Nanobody mutations against a Rhodobacterales aryl-sulfate sulfotransferase

The site on this aryl-sulfate sulfotransferase from Rhodobacterales poses a mixed chemical problem. Its helices expose leucines and a phenylalanine among glutamates and a few basic residues, so greasy surface lies right beside charges that are costly to remove from water.

The target sequence, possibly one domain of the protein: MRPRKRSLILNGHNTSVSLEDLFWEELKNIAKEEELSINQLVAKIDESRNFEKSGLATELREFVLKHHLKKK

The starting nanobody: QLQLVESGGGLVQAGGSLRLSCTASGSIKGAGWFRQGPGKEREFVAYIASDGGDTYYADSVKGRFTISRDNAKNTLYLQMNSLKSEDTAVYYCAAFLSLGGRMHTVWGKGTRVTVSS

A model of the two together, with the target as the first chain:
């Protein structure tokens, strides 16, 4: 349940994010359901991010949690 | 089945504090607090990792709320300071499980918090 480093390519740049398996695997499932690659989904989420208030990992966790609220 | 029971809700004046508790019937991993205000959808409040090390907060509560846990007691806490009328909601405890590679959420029944101005 520890955060693990995940490699991403966002807008042509290599980057990484530390996420727990629970969140990372579910983020991949959501991307598949929306017919997007993981890089595409994360890029869309990152575009709405407020850089002054939260980091990418926090934003991705929040996205997954909100997605689950809508499904059930 | 894992069961979650929240407590600690009530009526409090703006600027005041409350501490919510959530007791689980068994061991819990990642867990969090969510809330549903009047006429609104349920929204994320706070998350805490299974070892208690990493915490994450919604922007609207950052700096005012603190999530913590006591794994020996299977209990999750939310300390709410500097309360505002906008914090009025039913607060839900949540535990997150991985089943078959998918996330599943176990919800508590909720505890009501009313912040009067």
């Amino acid at each position: 349940m520890r955060p693990r480093k995940r490699s991403l390519i966002l807008n042509g740049h290599n980057t990484s994010v530390s996420l727990e398996d629970l969140f990372w695997e579910e983020l991949k499932n959501i991307a598949k359901e929306e017919e997007l690659s993981i890089n595409q989904l994360v890029a869309k989420i990152d575009e709405s991010r407020n850089f002054e208030k939260s980091g990418l990992a926090t934003e991705l966790r929040e996205f997954v949690l909100k997605h689950h609220l809508k499904k059930k | 089945q894992l069961q979650l029971v929240e407590s600690g809700g009530g009526l409090v004046q703006a600027g005041g504090s409350l501490r919510l508790s959530c007791t689980a019937s068994g061991s819990i991993k990642g867990a969090g607090w969510f809330r549903q205000g009047p006429g609104k959808e349920r929204e994320f409040v706070a998350y805490i990792a299974s070892d208690g090390g990493d915490t994450y907060y919604a922007d609207s509560v950052k700096g005012r709320f603190t999530i913590s846990r006591d794994n020996a007691k299977n209990t999750l806490y939310l300390q709410m300071n500097s309360l505002k009328s906008e914090d009025t909601a039913v607060y839900y405890c949540a535990a997150f499980l991985s089943l078959g590679g998918r996330m599943h959420t176990v919800w508590g029944k909720g505890t009501r918090v009313t912040v009067s101005s």

All structures here, and all gains, losses and unchanged outcomes, are computational estimates rather than measurements. Numbering runs sequentially along each chain, without an antibody scheme. Mutations are always in the nanobody, and each variant is compared with its parent, the best design so far.

The first variant is p.Arg102Asp. Arg102 forms salt bridges with target Glu26 and Glu33, touches Asn29 and lies near Lys71. Predicted binding is weaker, and the parent stays. The variant has no reliable modelled pose, but a carboxylate facing the glutamates would probably turn attraction into repulsion.

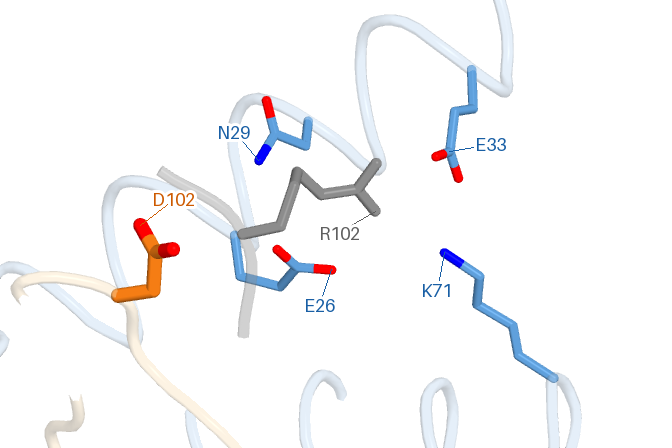
p.Arg102Asp laid onto the parent's pose near target Glu26, Asn29, Glu33 and Lys71, with the old side chain gray, the new orange and target residues blue. In every panel, a dashed line is a polar contact in that particular model; the text goes by what most predictions agree on, which may be fewer bonds.

In p.Phe96Tyr + p.Arg102Val, the same arginine changes along with a phenylalanine resting against target Leu65. The pair is predicted to weaken binding and is dropped. Its placement is uncertain; valine cannot form salt bridges, though the added hydroxyl may also matter.

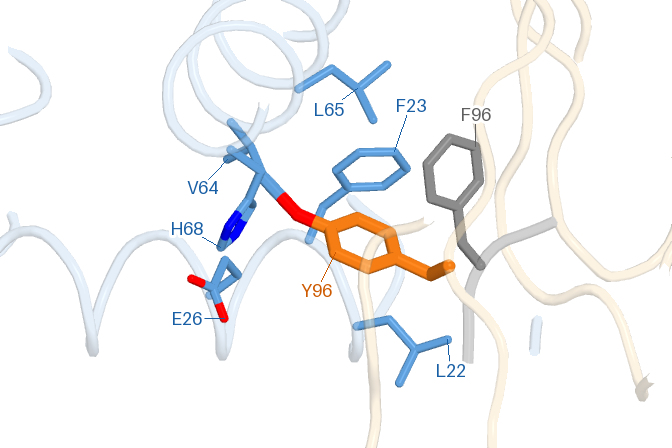
p.Phe96Tyr among target Leu22, Phe23 and Leu65.

The variant p.Tyr56Asp + p.Ser98Arg replaces a tyrosine hydrogen-bonded to target Arg61 and a serine that only grazes Leu22. It is expected to be a stronger binder and becomes the parent. Asp56 forms a salt bridge with target Arg61 and a hydrogen bond with Thr58, while Arg98 lies against Glu25. Binder Tyr47 also gains a hydrogen bond to Glu20, and binder Asp54 a salt bridge to Arg61. Better charge matching is plausible, though neither mutation can be credited separately.

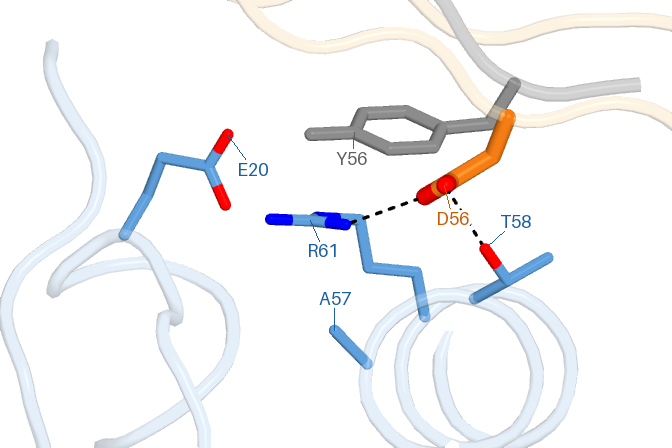
p.Tyr56Asp beside target Thr58 and Arg61.

Next, p.Asp54Asn + p.Arg98Thr alters the aspartate that pairs with target Arg61 near Glu20, and the arginine touching Glu25. This is predicted to be harmful and is not kept. No dependable pose emerges, so lost charge attraction is only a possible cause.

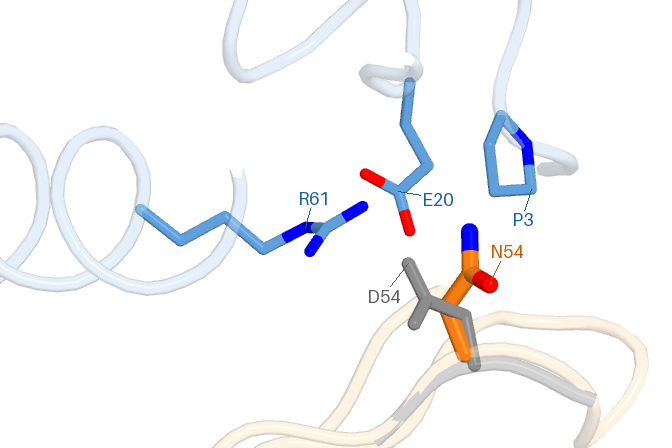
p.Asp54Asn laid onto the parent's pose near target Pro3, Glu20 and Arg61.

With p.Asp51Gly + p.Thr105Glu, the old aspartate has no steady target contact, while the threonine hydrogen-bonds to target His68. The variant is inferior by the score, so the parent remains. It cannot be placed reliably, and contacts do not explain the loss.

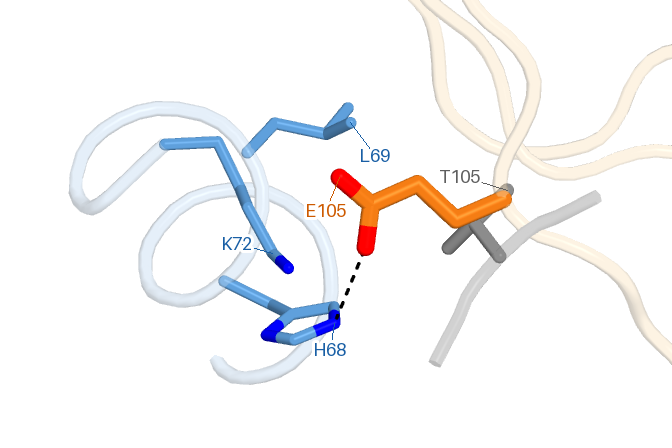
p.Thr105Glu near target His68, Leu69 and Lys72.

The pair p.Gly30His + p.Phe96Leu changes a glycine that brushes target Met1 and a ring that now contacts Leu22 and Leu65. Predicted binding is stronger, and both mutations carry forward. His30 reaches target Glu20 and Leu22, Leu96 keeps Leu65, and binder Met103 picks up Phe23 and Val64. Filling space at position 30 may help, as may easing crowding at 96.

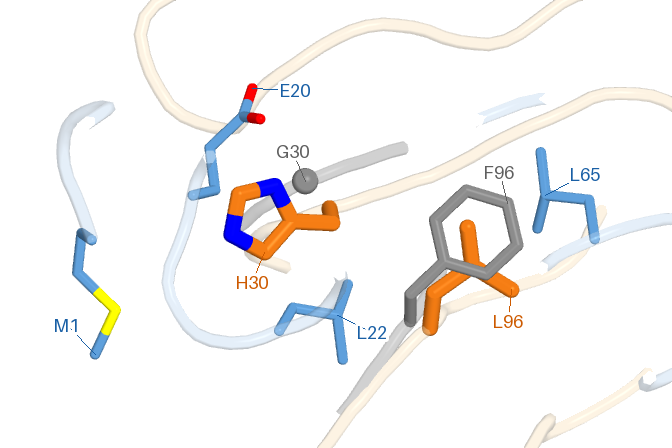
p.Gly30His + p.Phe96Leu with target Met1, Glu20, Leu22 and Leu65.

The single mutation p.His30Met replaces that histidine against target Glu20 and Leu22. It is predicted to strengthen binding and joins the parent. Methionine touches the same residues, so the gain presumably reflects a flexible, nonpolar chain fitting the leucine better than a polar ring does.

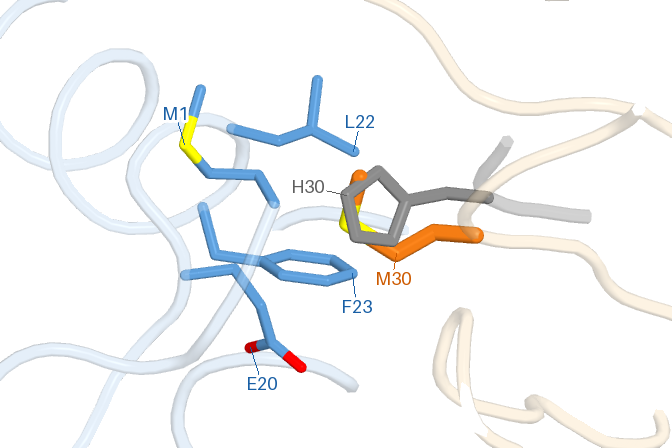
p.His30Met beside target Glu20 and Leu22.

In p.Met30His + p.His104Ser, the methionine on target Glu20 and Leu22 reverts, and a histidine in marginal contact with target His68 shrinks. The result is expected to be a much weaker binder and is discarded. Contact partners are unchanged. Losing methionine probably contributes, given the preceding variant, but Ser104 may add to the cost.

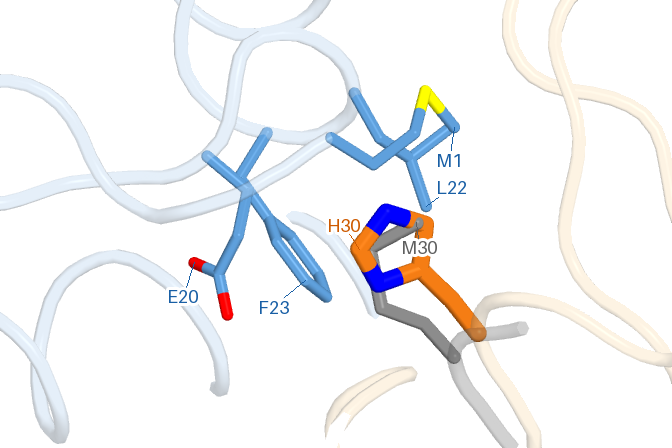
p.Met30His beside target Glu20 and Leu22.

The variant p.Ile28Val + p.Thr105Ile changes an isoleucine without lasting target contact and the threonine hydrogen-bonded to target His68. It is superior by the score and becomes the parent. Val28 makes no steady contact either, while Ile105 leans on the His68 ring. Nonpolar contact may outweigh an exposed hydrogen bond, although the mutations are not tested apart.

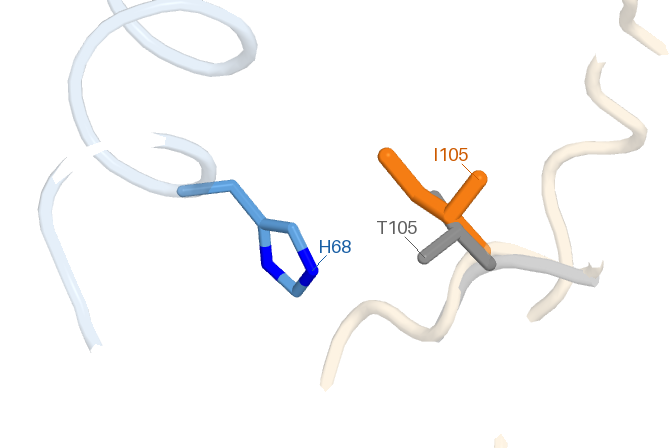
p.Thr105Ile next to target His68.

For p.Leu96Phe + p.Arg98Ser, the old leucine touches target Leu22 and Leu65, and the arginine touches Leu22 and Glu25. Predicted binding is weaker, and the parent stands. Phe96 retains only Leu65, Ser98 scarcely reaches Leu22, and binder Met103 loses target His68. Thinner coverage of Leu22 is a likely factor.

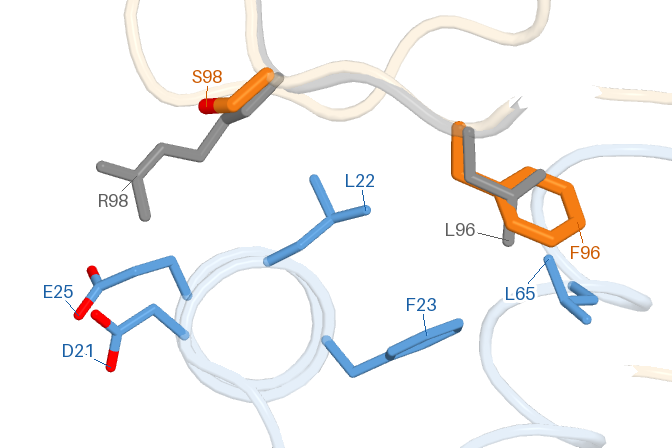
p.Leu96Phe + p.Arg98Ser with target Leu22, Glu25 and Leu65.

The combination p.Met30His + p.Arg98Ser replaces side chains that share target Leu22 and touch Glu20 and Glu25, respectively. It is predicted to be very harmful and is set aside. His30 keeps methionine's partners, but Ser98 makes little contact, binder Leu96 loses Leu22 and binder Met103 loses His68. The nonpolar cluster appears to loosen.

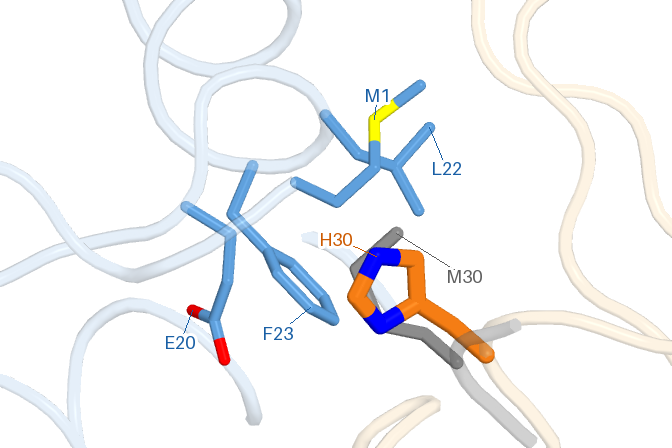
p.Met30His with target Met1, Glu20, Leu22 and Phe23.

In p.Met30Tyr + p.Asp56Tyr, rings replace the methionine on target Glu20 and Leu22 and the aspartate bonded to Thr58 and Arg61. Predicted binding is far weaker, and neither is kept. Tyr30 touches target Leu22 and hydrogen-bonds to the Met1 backbone, while Tyr56 rests on Pro3 and Arg61. These contacts apparently cannot make up for the lost salt bridge and methionine fit.

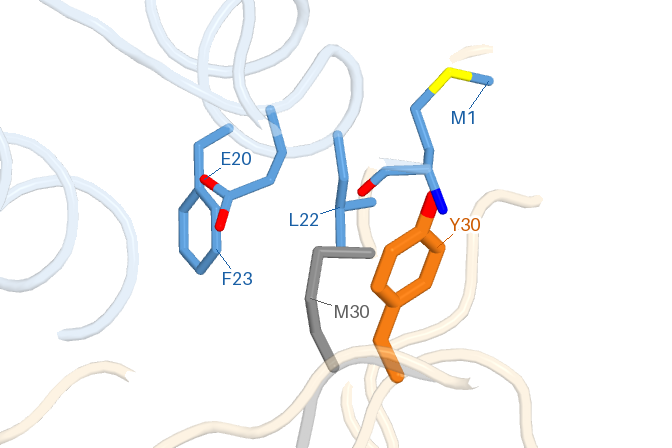
p.Met30Tyr near target Met1, Glu20 and Leu22.

The variant p.Met30Asn + p.Met103Leu changes the same Met30 together with Met103, which nestles among target Leu22, Phe23, Glu26, Val64, Leu65 and His68. It is inferior by the score and is dropped. Asn30 touches only Leu22. Leu103 keeps a backbone hydrogen bond to Glu26 but loses Phe23, Val64 and Leu65, suggesting that the shorter, branched chain reaches less deeply.

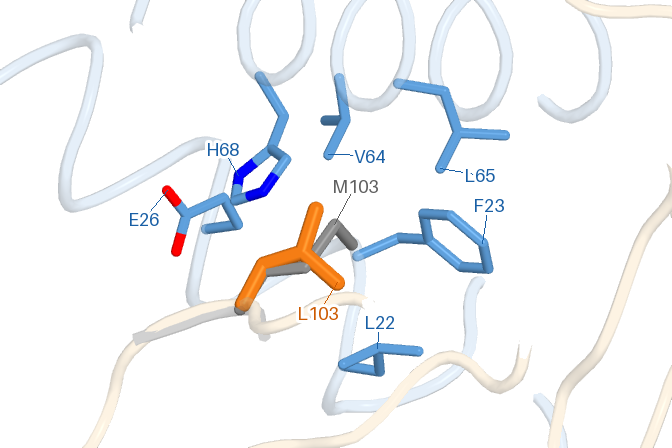
p.Met103Leu among target Leu22, Phe23, Val64 and Leu65.

With p.Tyr47Ile + p.Leu97Trp, the old tyrosine hydrogen-bonds to target Glu20 and contacts Phe23 and Arg61, while the leucine skims Leu22. The pair is predicted to weaken binding greatly, leaving the parent in place. There is no trustworthy pose; lost tyrosine contacts or tryptophan's bulk could be responsible.

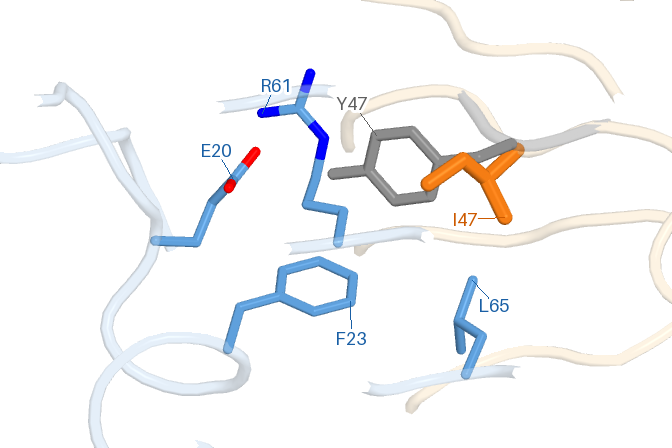
p.Tyr47Ile laid onto the parent's pose near target Glu20, Phe23 and Arg61.

Next, p.Tyr47Val + p.Met103Tyr replaces that tyrosine and the methionine reaching target Phe23 and Val64. This variant is expected to be a far weaker binder and is rejected. Its arrangement is unresolved, but valine lacks the hydroxyl for target Glu20, and a ring may overfill the methionine's pocket.

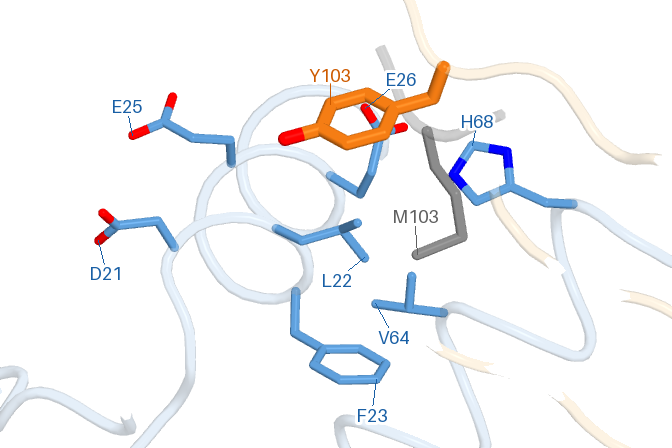
p.Met103Tyr among target Leu22, Phe23, Glu26 and His68.

In p.Ala49Arg + p.Met103Ile, an alanine just within reach of target Glu20 changes along with the pocket methionine. The variant is far inferior by the score and goes no further. Without a credible pose, crowding by arginine and poor reach by isoleucine remain conjectures.

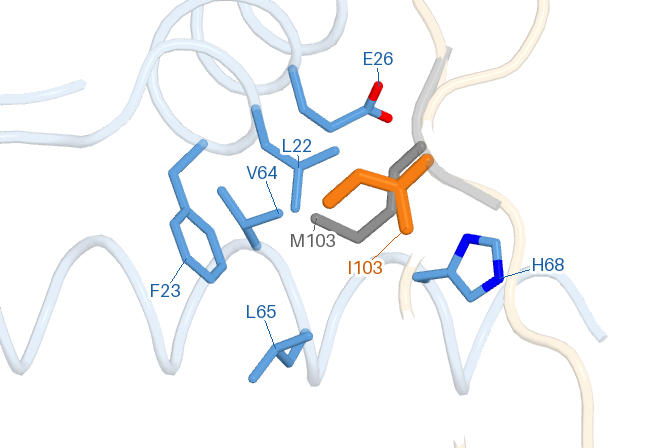
p.Met103Ile among target Phe23, Val64 and Leu65.

The pair p.Asp56His + p.Met103Leu alters the aspartate on target Thr58 and Arg61, and again the pocket methionine. It is predicted to be harmful and is not adopted. His56 touches Arg61 without a salt bridge, Leu103 misses Phe23, Val64 and Leu65, and binder Met30 and Leu96 both lose Leu22. Polar and nonpolar losses probably combine.

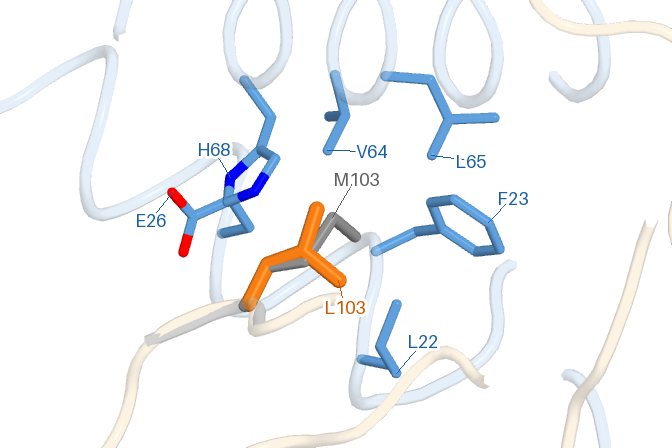
p.Met103Leu with target Leu22, Glu26 and His68.

The variant p.Asp56Tyr + p.Met103Leu replaces the same salt-bridging and pocket residues. Predicted binding is much weaker, so the parent is retained. Tyr56 hydrogen-bonds to target Arg61 but leaves Thr58, Leu103 again falls short, and binder Leu96 loses Leu65. Since only position 56 differs from the preceding variant, tyrosine seems less suitable than histidine in this background.

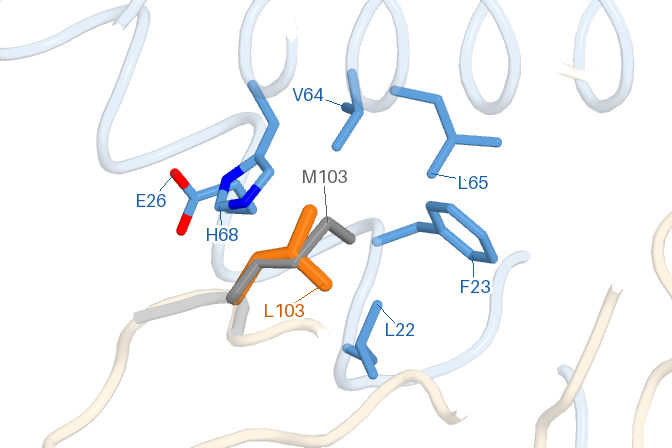
p.Met103Leu with target Phe23, Glu26, Val64 and His68.

The best design overall carries p.Ile28Val + p.Gly30Met + p.Tyr56Asp + p.Phe96Leu + p.Ser98Arg + p.Thr105Ile. Its interface is modelled with confidence, and it is expected to be a much stronger binder than the starting nanobody.

Its sequence: QLQLVESGGGLVQAGGSLRLSCTASGSVKMAGWFRQGPGKEREFVAYIASDGGDTDYADSVKGRFTISRDNAKNTLYLQMNSLKSEDTAVYYCAALLRLGGRMHIVWGKGTRVTVSS

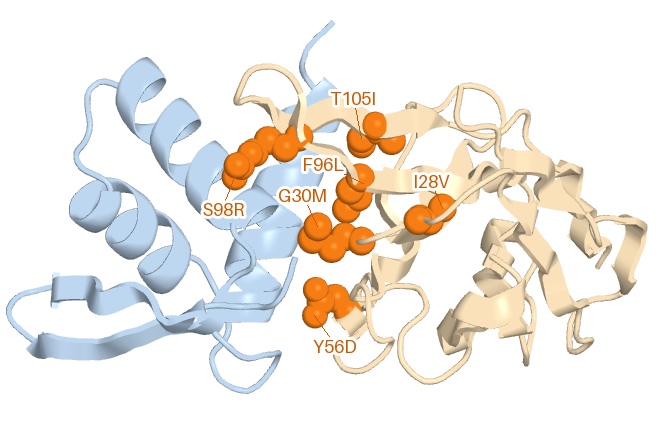
The whole final complex, with the target pale blue, the nanobody pale orange and side chains that differ from the start as orange spheres.

For this target, the predictions favor a flexible nonpolar core edged with matching charges. Binder Met103 reaches target Phe23 and Val64, Met30 and Leu96 cover target Leu22, and Ile105 meets target His68. Binder Phe34, Phe44 and Trp107, never varied, cover the patch at target Leu65 and Leu69. Around the edge, the favored residues are Arg102 for target Glu26 and Glu33, Asp56 for target Thr58 and Arg61, Arg98 beside target Glu25, and Tyr47 for target Glu20 and Phe23.

Only the preferences for Arg102 over aspartate and Met30 over histidine rest on single mutations; the others are inferred from pairs. With that limit, the predictions argue against branched or aromatic residues at binder position 103, aliphatic replacements at 47, rings or short polar chains at 30, and removing the charges at 56, 98 or 102.